An asparagine in a loop just beyond a leucine-rich helix stood out at this site, offering both side-chain and backbone hydrogen bonds beside a hydrophobic patch. The target was an XRE family transcriptional regulator from Bacillus, and the binder was a nanobody.

Target sequence: MMVLDTEKVKALRTQLGFSQSYVAENVGYRNKSIYCNLELGNRQPSITKLVKIAKLLNVNTEEILKESV

Starting nanobody: QVQLQESGGGLVQAGGSLRVSCAASGRTSSIDIMAWFRQAPGKEREFLAAMNQYGDTLYGDSVRGRFTISRDYAKNSVDLQLDGLRPEDTAVYYCAAFVRRRSGGTLYYEAYWGQGTQVTVSS

Modelled complex:
């Protein structure tokens, strides 16, 4: 079962110099707090949002997923 | 190693335009993203624009519609056209190159930075 690798997403985002607010707006979340909860592991992205996050980070979607087991 | 050299900064009047250029040398085929940032005194570094290896572009919210990133393949440079400049755009403009690396299966970005070029916008 695949879930967002929140540590990897946070690391890639910060290495590229993107704020959480920038990512939230770029991928279409209503506000920063929705995206913040995604990085905390309190929320999973839809498939559409996952693809946009991966594109923003310039990686394939599999690079930001992990097994939940 | 990648080396970056910015140029094109200077003094310009409000409403004016400048073009800043970032020339890359060294292992340039390894660069996955070229980007522009700026930093004004006492402020945090701000993302302005980026272009990946496929030509896809991204813009920071504060500069969308005023700044345009482009690539000059002949010069192996990534340029940022700064239009509609305002005094608050006064900053050091930094070029960055991001190279994807893998260590022990973990993907990460290694960043290379230029020395920066000063842009000063007078009223």
């Amino acid at each position: 079962m695949m879930v967002l690798d929140t540590e990897k997403v946070k690391a890639l985002r910060t290495q590229l110099g993107f704020s959480q607010s920038y990512v939230a707006e770029n991928v279409g979340y209503r506000n920063k707090s929705i995206y913040c909860n995604l990085e905390l592991g309190n929320r999973q992205p839809s498939i559409t949002k996952l693809v946009k996050i991966a594109k923003l980070l310039n990686v394939n979607t599999e690079e930001i997923l992990k097994e939940s087991v | 190693q990648v080396q970056l050299q910015e140029s094109g900064g200077g003094l310009v009047q409000a409403g004016g335009s400048l073009r800043v250029s970032c020339a890359a040398s060294g292992r340039t085929s390894s660069i996955d993203i070229m980007a522009w940032f700026r930093q004004a005194p006492g402020k945090e570094r701000e993302f302005l624009a980026a272009m990946n290896q496929y030509g896809d572009t991204l813009y920071g919210d504060s500069v969308r519609g005023r700044f345009t990133i482009s690539r000059d393949y002949a010069k192996n440079s990534v340029d940022l056209q700064l239009d509609g400049l305002r005094p608050e755009d006064t900053a050091v403009y930094y070029c960055a190159a991001f190279v994807r690396r893998r260590s022990g299966g973990t993907l990460y970005y290694e960043a290379y930075w230029g020395q920066g070029t000063q842009v000063t916008v007078s009223s």

Nothing was tested at the bench: all structures and effects on binding were predictions. Residues are numbered sequentially along each chain, without an antibody scheme. Each mutant was made from the best design so far, the reference, and compared with it.

## Mutant 1

In silico, R100Q sharply lowered affinity. Arg100, in CDR3, had hydrogen-bonded to the backbone of target Asn58, and the mutant found no reliable pose. Glutamine, shorter but still polar, may have lost that bond without offering anything in exchange.

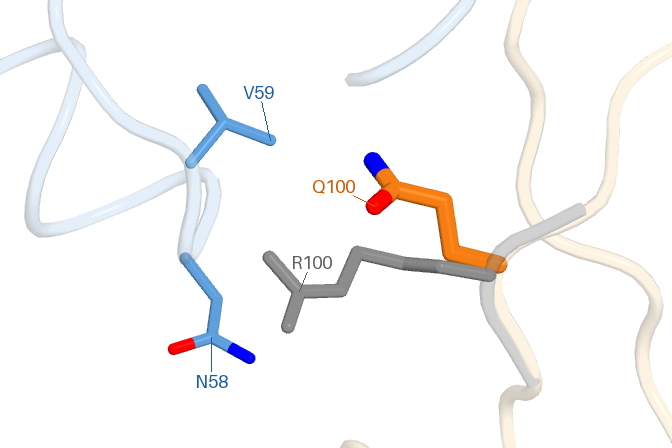
R100Q laid onto the reference pose, with the old side chain gray, the new one orange, and target Asn58 and Val59 blue. Throughout, dashed lines are the polar contacts of just the one model drawn; the text goes by what most predictions agree on, which may be fewer bonds.

## Mutant 2

D32E/Y54R/Y59L/L107H was likely a major setback, with no convincing docking. Binder Asp32 and Tyr54 had been marginal, but Tyr59 had made a backbone hydrogen bond to target Tyr22, and Leu107 had rested against target Val59 and Glu63. A polar histidine may have suited that surface poorly, although no mutation was isolated.

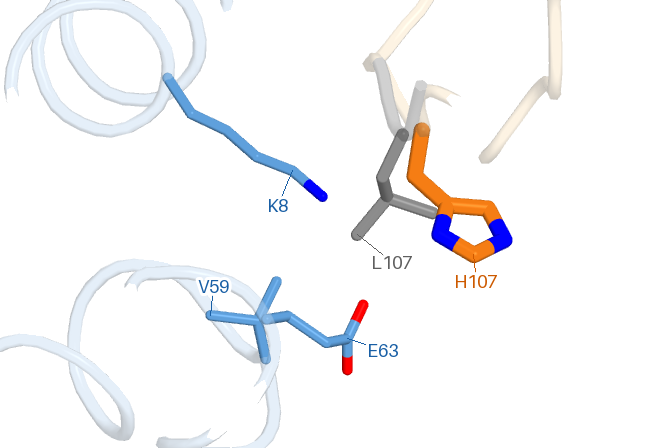
L107H near target Lys8, Val59 and Glu63.

## Mutant 3

Once D32N/I33T/R102H/T106I was introduced, the modelled interaction weakened greatly and the pose became uncertain. Ile33, in CDR1, had lain against target Leu16 and Asn58, while Arg102, in CDR3, had formed a salt bridge with target Glu63. Less hydrophobic surface or less charge could each have been responsible.

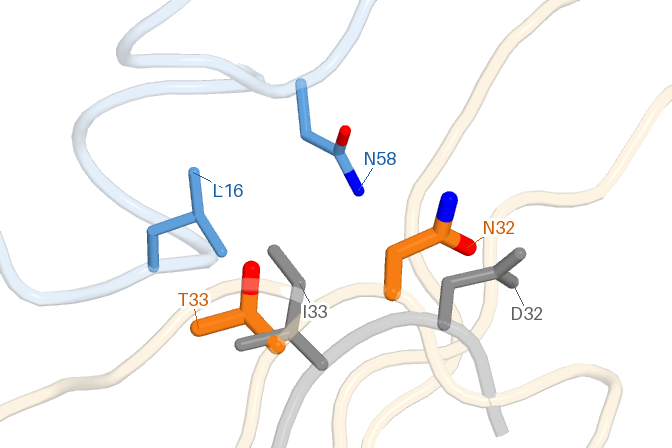
I33T and D32N near target Leu16 and Asn58.

## Mutant 4

Q53Y was predicted to cut affinity severely. Gln53, in CDR2, had hydrogen-bonded to target Asn58. With no dependable pose to inspect, I could only suspect that the bulky ring fitted badly there.

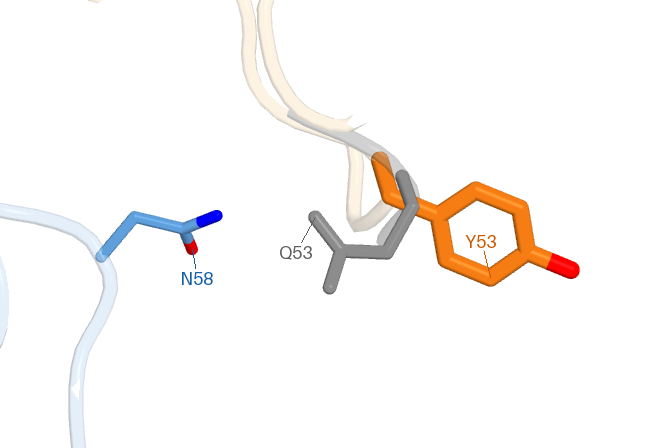
Q53Y beside target Asn58.

## Mutant 5

R102A was likely a large step backward, leaving no trustworthy complex. Alanine could not replace the arginine's salt bridge to target Glu63, and since this was the only mutation, that charge pair probably helped anchor CDR3.

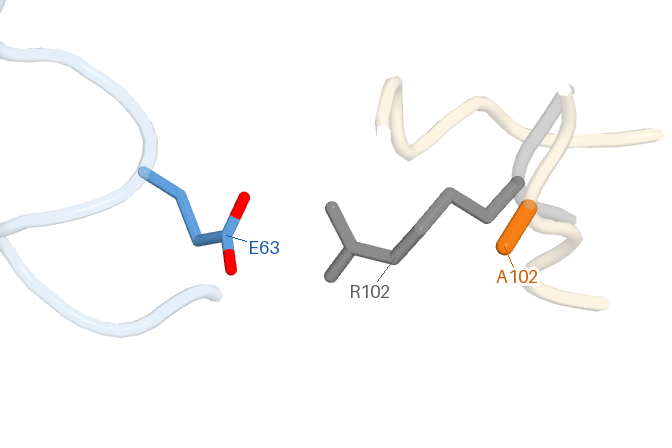
R102A laid onto the reference pose, with target Glu63.

## Mutant 6

With N52Y, the computed interaction strengthened. Asn52, in CDR2, had hydrogen-bonded to target Asn58; the tyrosine instead leaned against that residue and bonded to the backbone of target Leu56. Binder Leu58 also gained contact with target Tyr22. Together these apparently outweighed losing the Gln53 hydrogen bond and the salt bridge from binder Asp56 to target Lys55. This mutant became the reference.

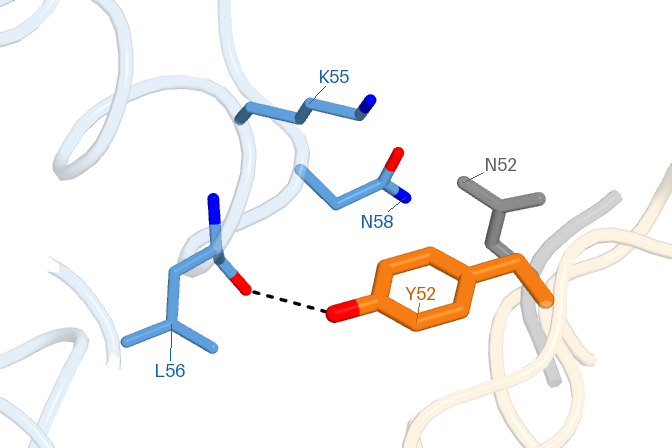
N52Y among target Lys55, Leu56 and Asn58.

## Mutant 7

In silico, L107R reduced affinity drastically, and no clear pose emerged. The CDR3 leucine had covered target Val59 and Glu63. Arginine might have paired with the glutamate, but the result suggested that this position needed nonpolar packing.

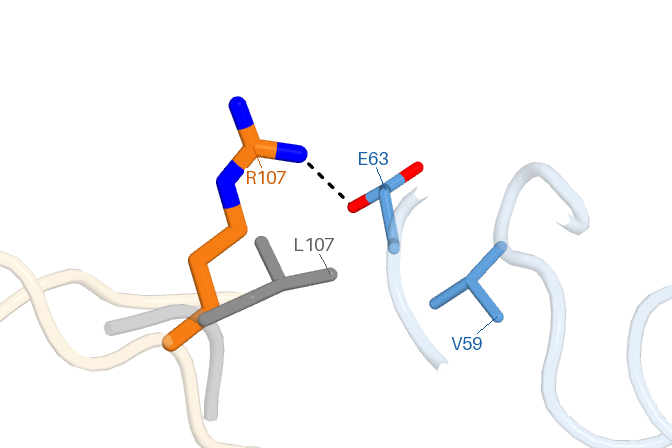
L107R near target Val59 and Glu63.

## Mutant 8

Y52F was likely a setback. Without the hydroxyl, the bond to the backbone of target Leu56 disappeared, and the ring only grazed target Lys55, Leu56 and Asn58. Binder Leu58 also lost target Phe18, and Leu107 lost target Glu63. The hydroxyl seemed to hold the ring against the site.

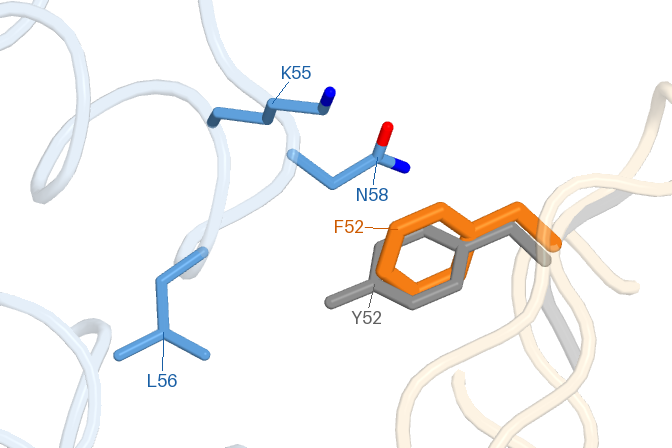
Y52F beside target Lys55, Leu56 and Asn58.

## Mutant 9

Once Y52F/L58R/Y108A/Y109F was introduced, predicted binding fell steeply, with no settled pose. Besides repeating the loss at position 52, this put a charge where binder Leu58 had met target Phe18, Tyr22 and Leu56. It also trimmed the peripheral Tyr108 and removed the hydroxyl of Tyr109, a residue that had bonded to the backbone of target Leu57. The blame could not be apportioned.

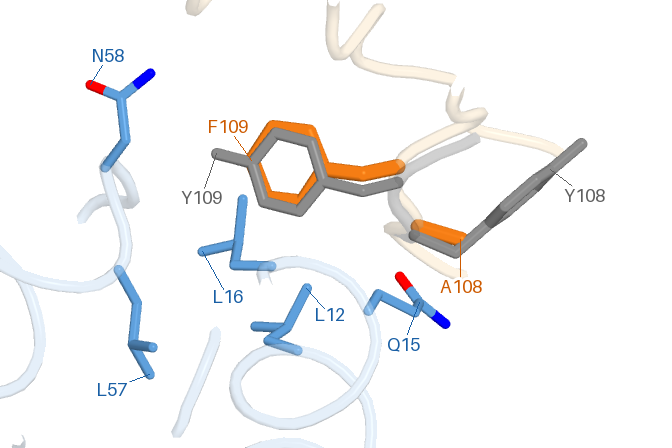
Y109F and Y108A near target Leu12, Gln15, Leu16 and Leu57.

## Mutant 10

R100L was expected to raise affinity. It gave up the hydrogen bond to the backbone of target Asn58 and settled against target Val59, while binder Leu107 gained contacts with target Lys8 and Leu12. Unlike glutamine, leucine apparently repaid the lost bond with hydrophobic packing. This became the reference, carrying Tyr52 and Leu100.

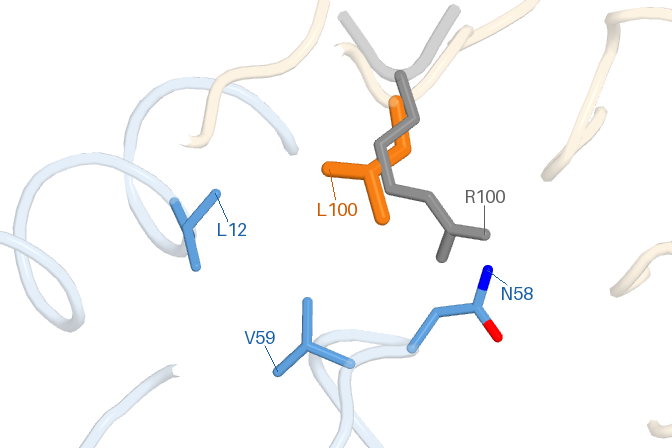
R100L with target Leu12, Asn58 and Val59.

## Mutant 11

F98T was likely a heavy loss, and its docking was unresolved. Phe98, in CDR3, had pressed against target Leu16, and a small, polar threonine presumably could not cover that leucine.

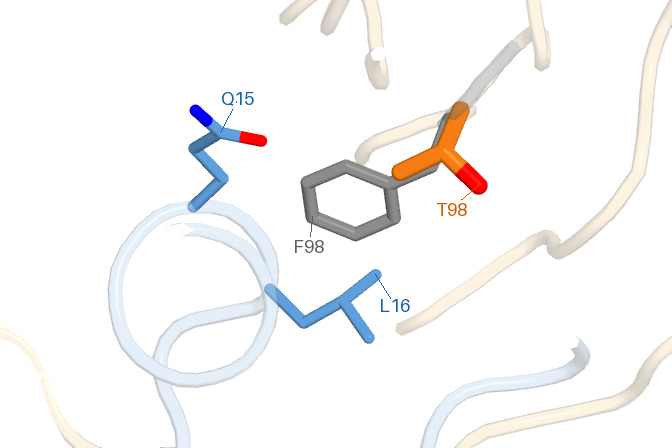
F98T laid onto the reference pose, with target Gln15 and Leu16.

## Mutant 12

With D56F/F98K/L100F/R102Y, the modelled interaction deteriorated badly and no pose was credible. Binder Asp56 had only brushed target Lys55, but the other mutations replaced the residues facing target Leu16, Val59 and Glu63. Losing Phe98 or Arg102 had already been costly alone, so either might have sufficed.

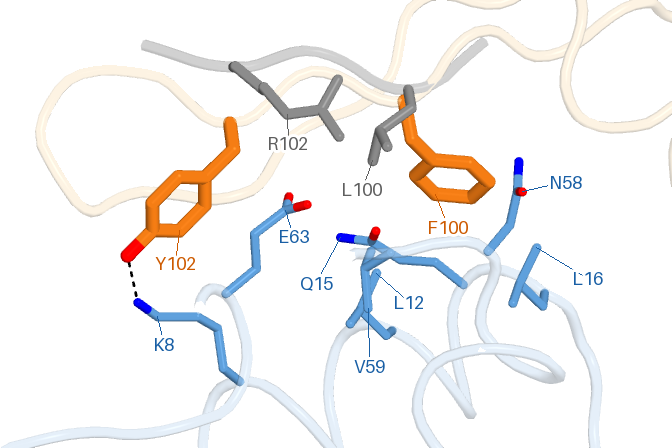
L100F and R102Y near target Leu12, Asn58, Val59 and Glu63.

## Mutant 13

In silico, Y52Q/L58Y/Y59F/F98L greatly lowered affinity, leaving the pose in doubt. It removed the rings that had met target Leu56 and Asn58 (from position 52) and Leu16 (from 98), plausibly the main costs. The changes at binder 58 and 59, both facing target Tyr22, could not be judged separately.

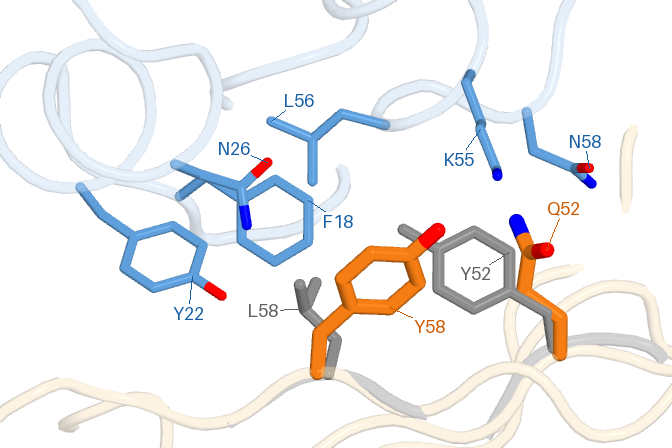
L58Y and Y52Q laid onto the reference pose, near target Phe18, Tyr22, Leu56 and Asn58.

## Mutant 14

S103R was likely a wash. Neither serine nor arginine at this CDR3 position made lasting contact with the target, and the reference stood.

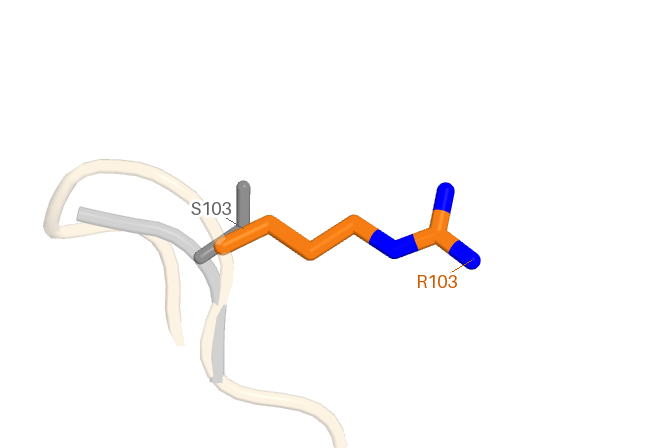
S103R, with no target residue close enough to be drawn.

## Mutant 15

Once L58F/V99S/L100K/S103R was introduced, the predicted interaction strengthened. Binder Phe58 kept the leucine's contact with target Leu56 but exchanged Phe18 and Tyr22 for Asn26 and Lys55. Lys100 left target Val59 to lie along Asn58 and hydrogen-bond to its backbone, a bond the original arginine had also made. Ser99 and Arg103 made no lasting contact.

Elsewhere, binder Asp56 regained its salt bridge with target Lys55, and Asp61 came against target Glu25, despite their like charges. Binder Ile33 lost target Leu16, and Leu107 lost target Lys8 and Leu12. No single mutation could be credited, and all four passed into the new reference.

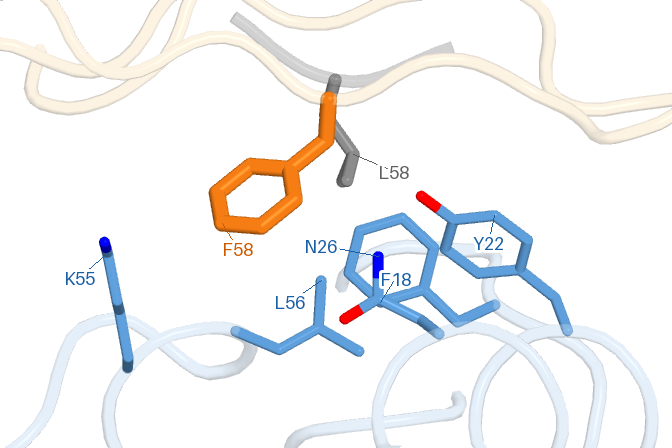
L58F among target Phe18, Tyr22, Asn26, Lys55 and Leu56.

## Mutant 16

Y109F was predicted to leave affinity about the same. This CDR3 ring still lay on target Leu12 and Leu16, and its backbone still bonded to target Gln15. Only the hydrogen bond to the backbone of target Leu57 was lost, so the hydroxyl appeared dispensable. The reference kept Tyr109.

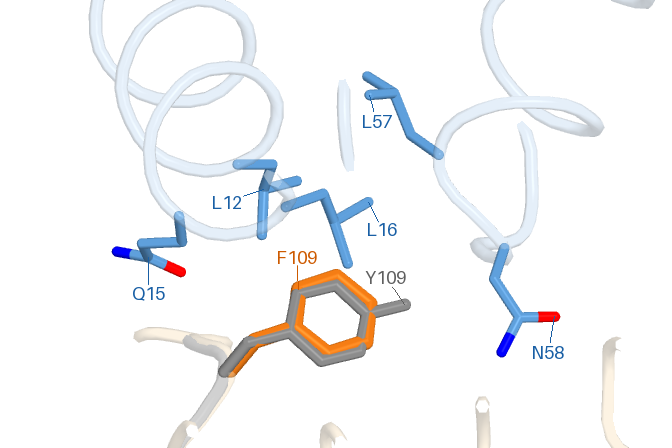
Y109F with target Leu12, Gln15, Leu16 and Leu57.

## The best design

Mutant 15 was the best overall, carrying N52Y/L58F/V99S/R100K/S103R relative to the start. Its predicted binding was far better, and its interface was modelled with confidence.

Final nanobody: QVQLQESGGGLVQAGGSLRVSCAASGRTSSIDIMAWFRQAPGKEREFLAAMYQYGDTFYGDSVRGRFTISRDYAKNSVDLQLDGLRPEDTAVYYCAAFSKRRRGGTLYYEAYWGQGTQVTVSS

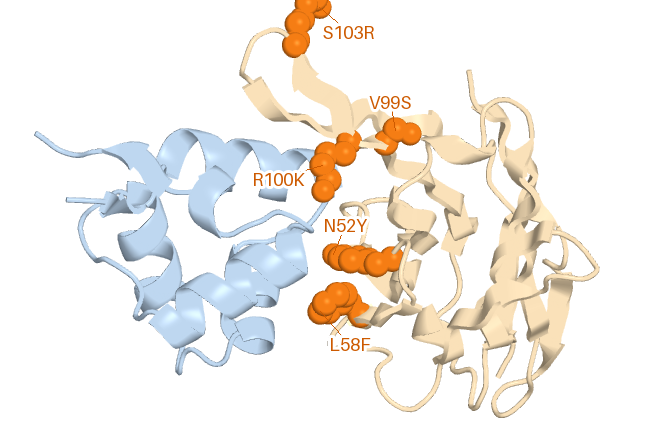
The final complex, with the target pale blue, the binder pale orange, and side chains that differ from the start as orange spheres.

## What the target wanted

The predictions favored hydrophobic cover from CDR3: Phe98 on target Leu16, Leu107 on target Val59, and a ring at 109, with or without its hydroxyl, on target Leu12 and Leu16. Beside these, they favored Arg102 paired with target Glu63. Position 100 could work by packing, as leucine did, or by reaching the backbone of target Asn58, as lysine did in the best design.

In CDR2, they favored Tyr52, whose hydroxyl reached the backbone of target Leu56, and a hydrophobic residue at binder 58 over that same leucine. The final interface also included binder Asp56 paired with target Lys55, the backbone bond from binder Tyr59 to target Tyr22, and framework Phe37 and Phe47 against target Gly17, Phe18 and Tyr22, though none was tested alone.

The substitutions to avoid, on these predictions, were phenylalanine at binder position 52, tyrosine at 53, threonine at 98, glutamine at 100, alanine at 102 and arginine at 107.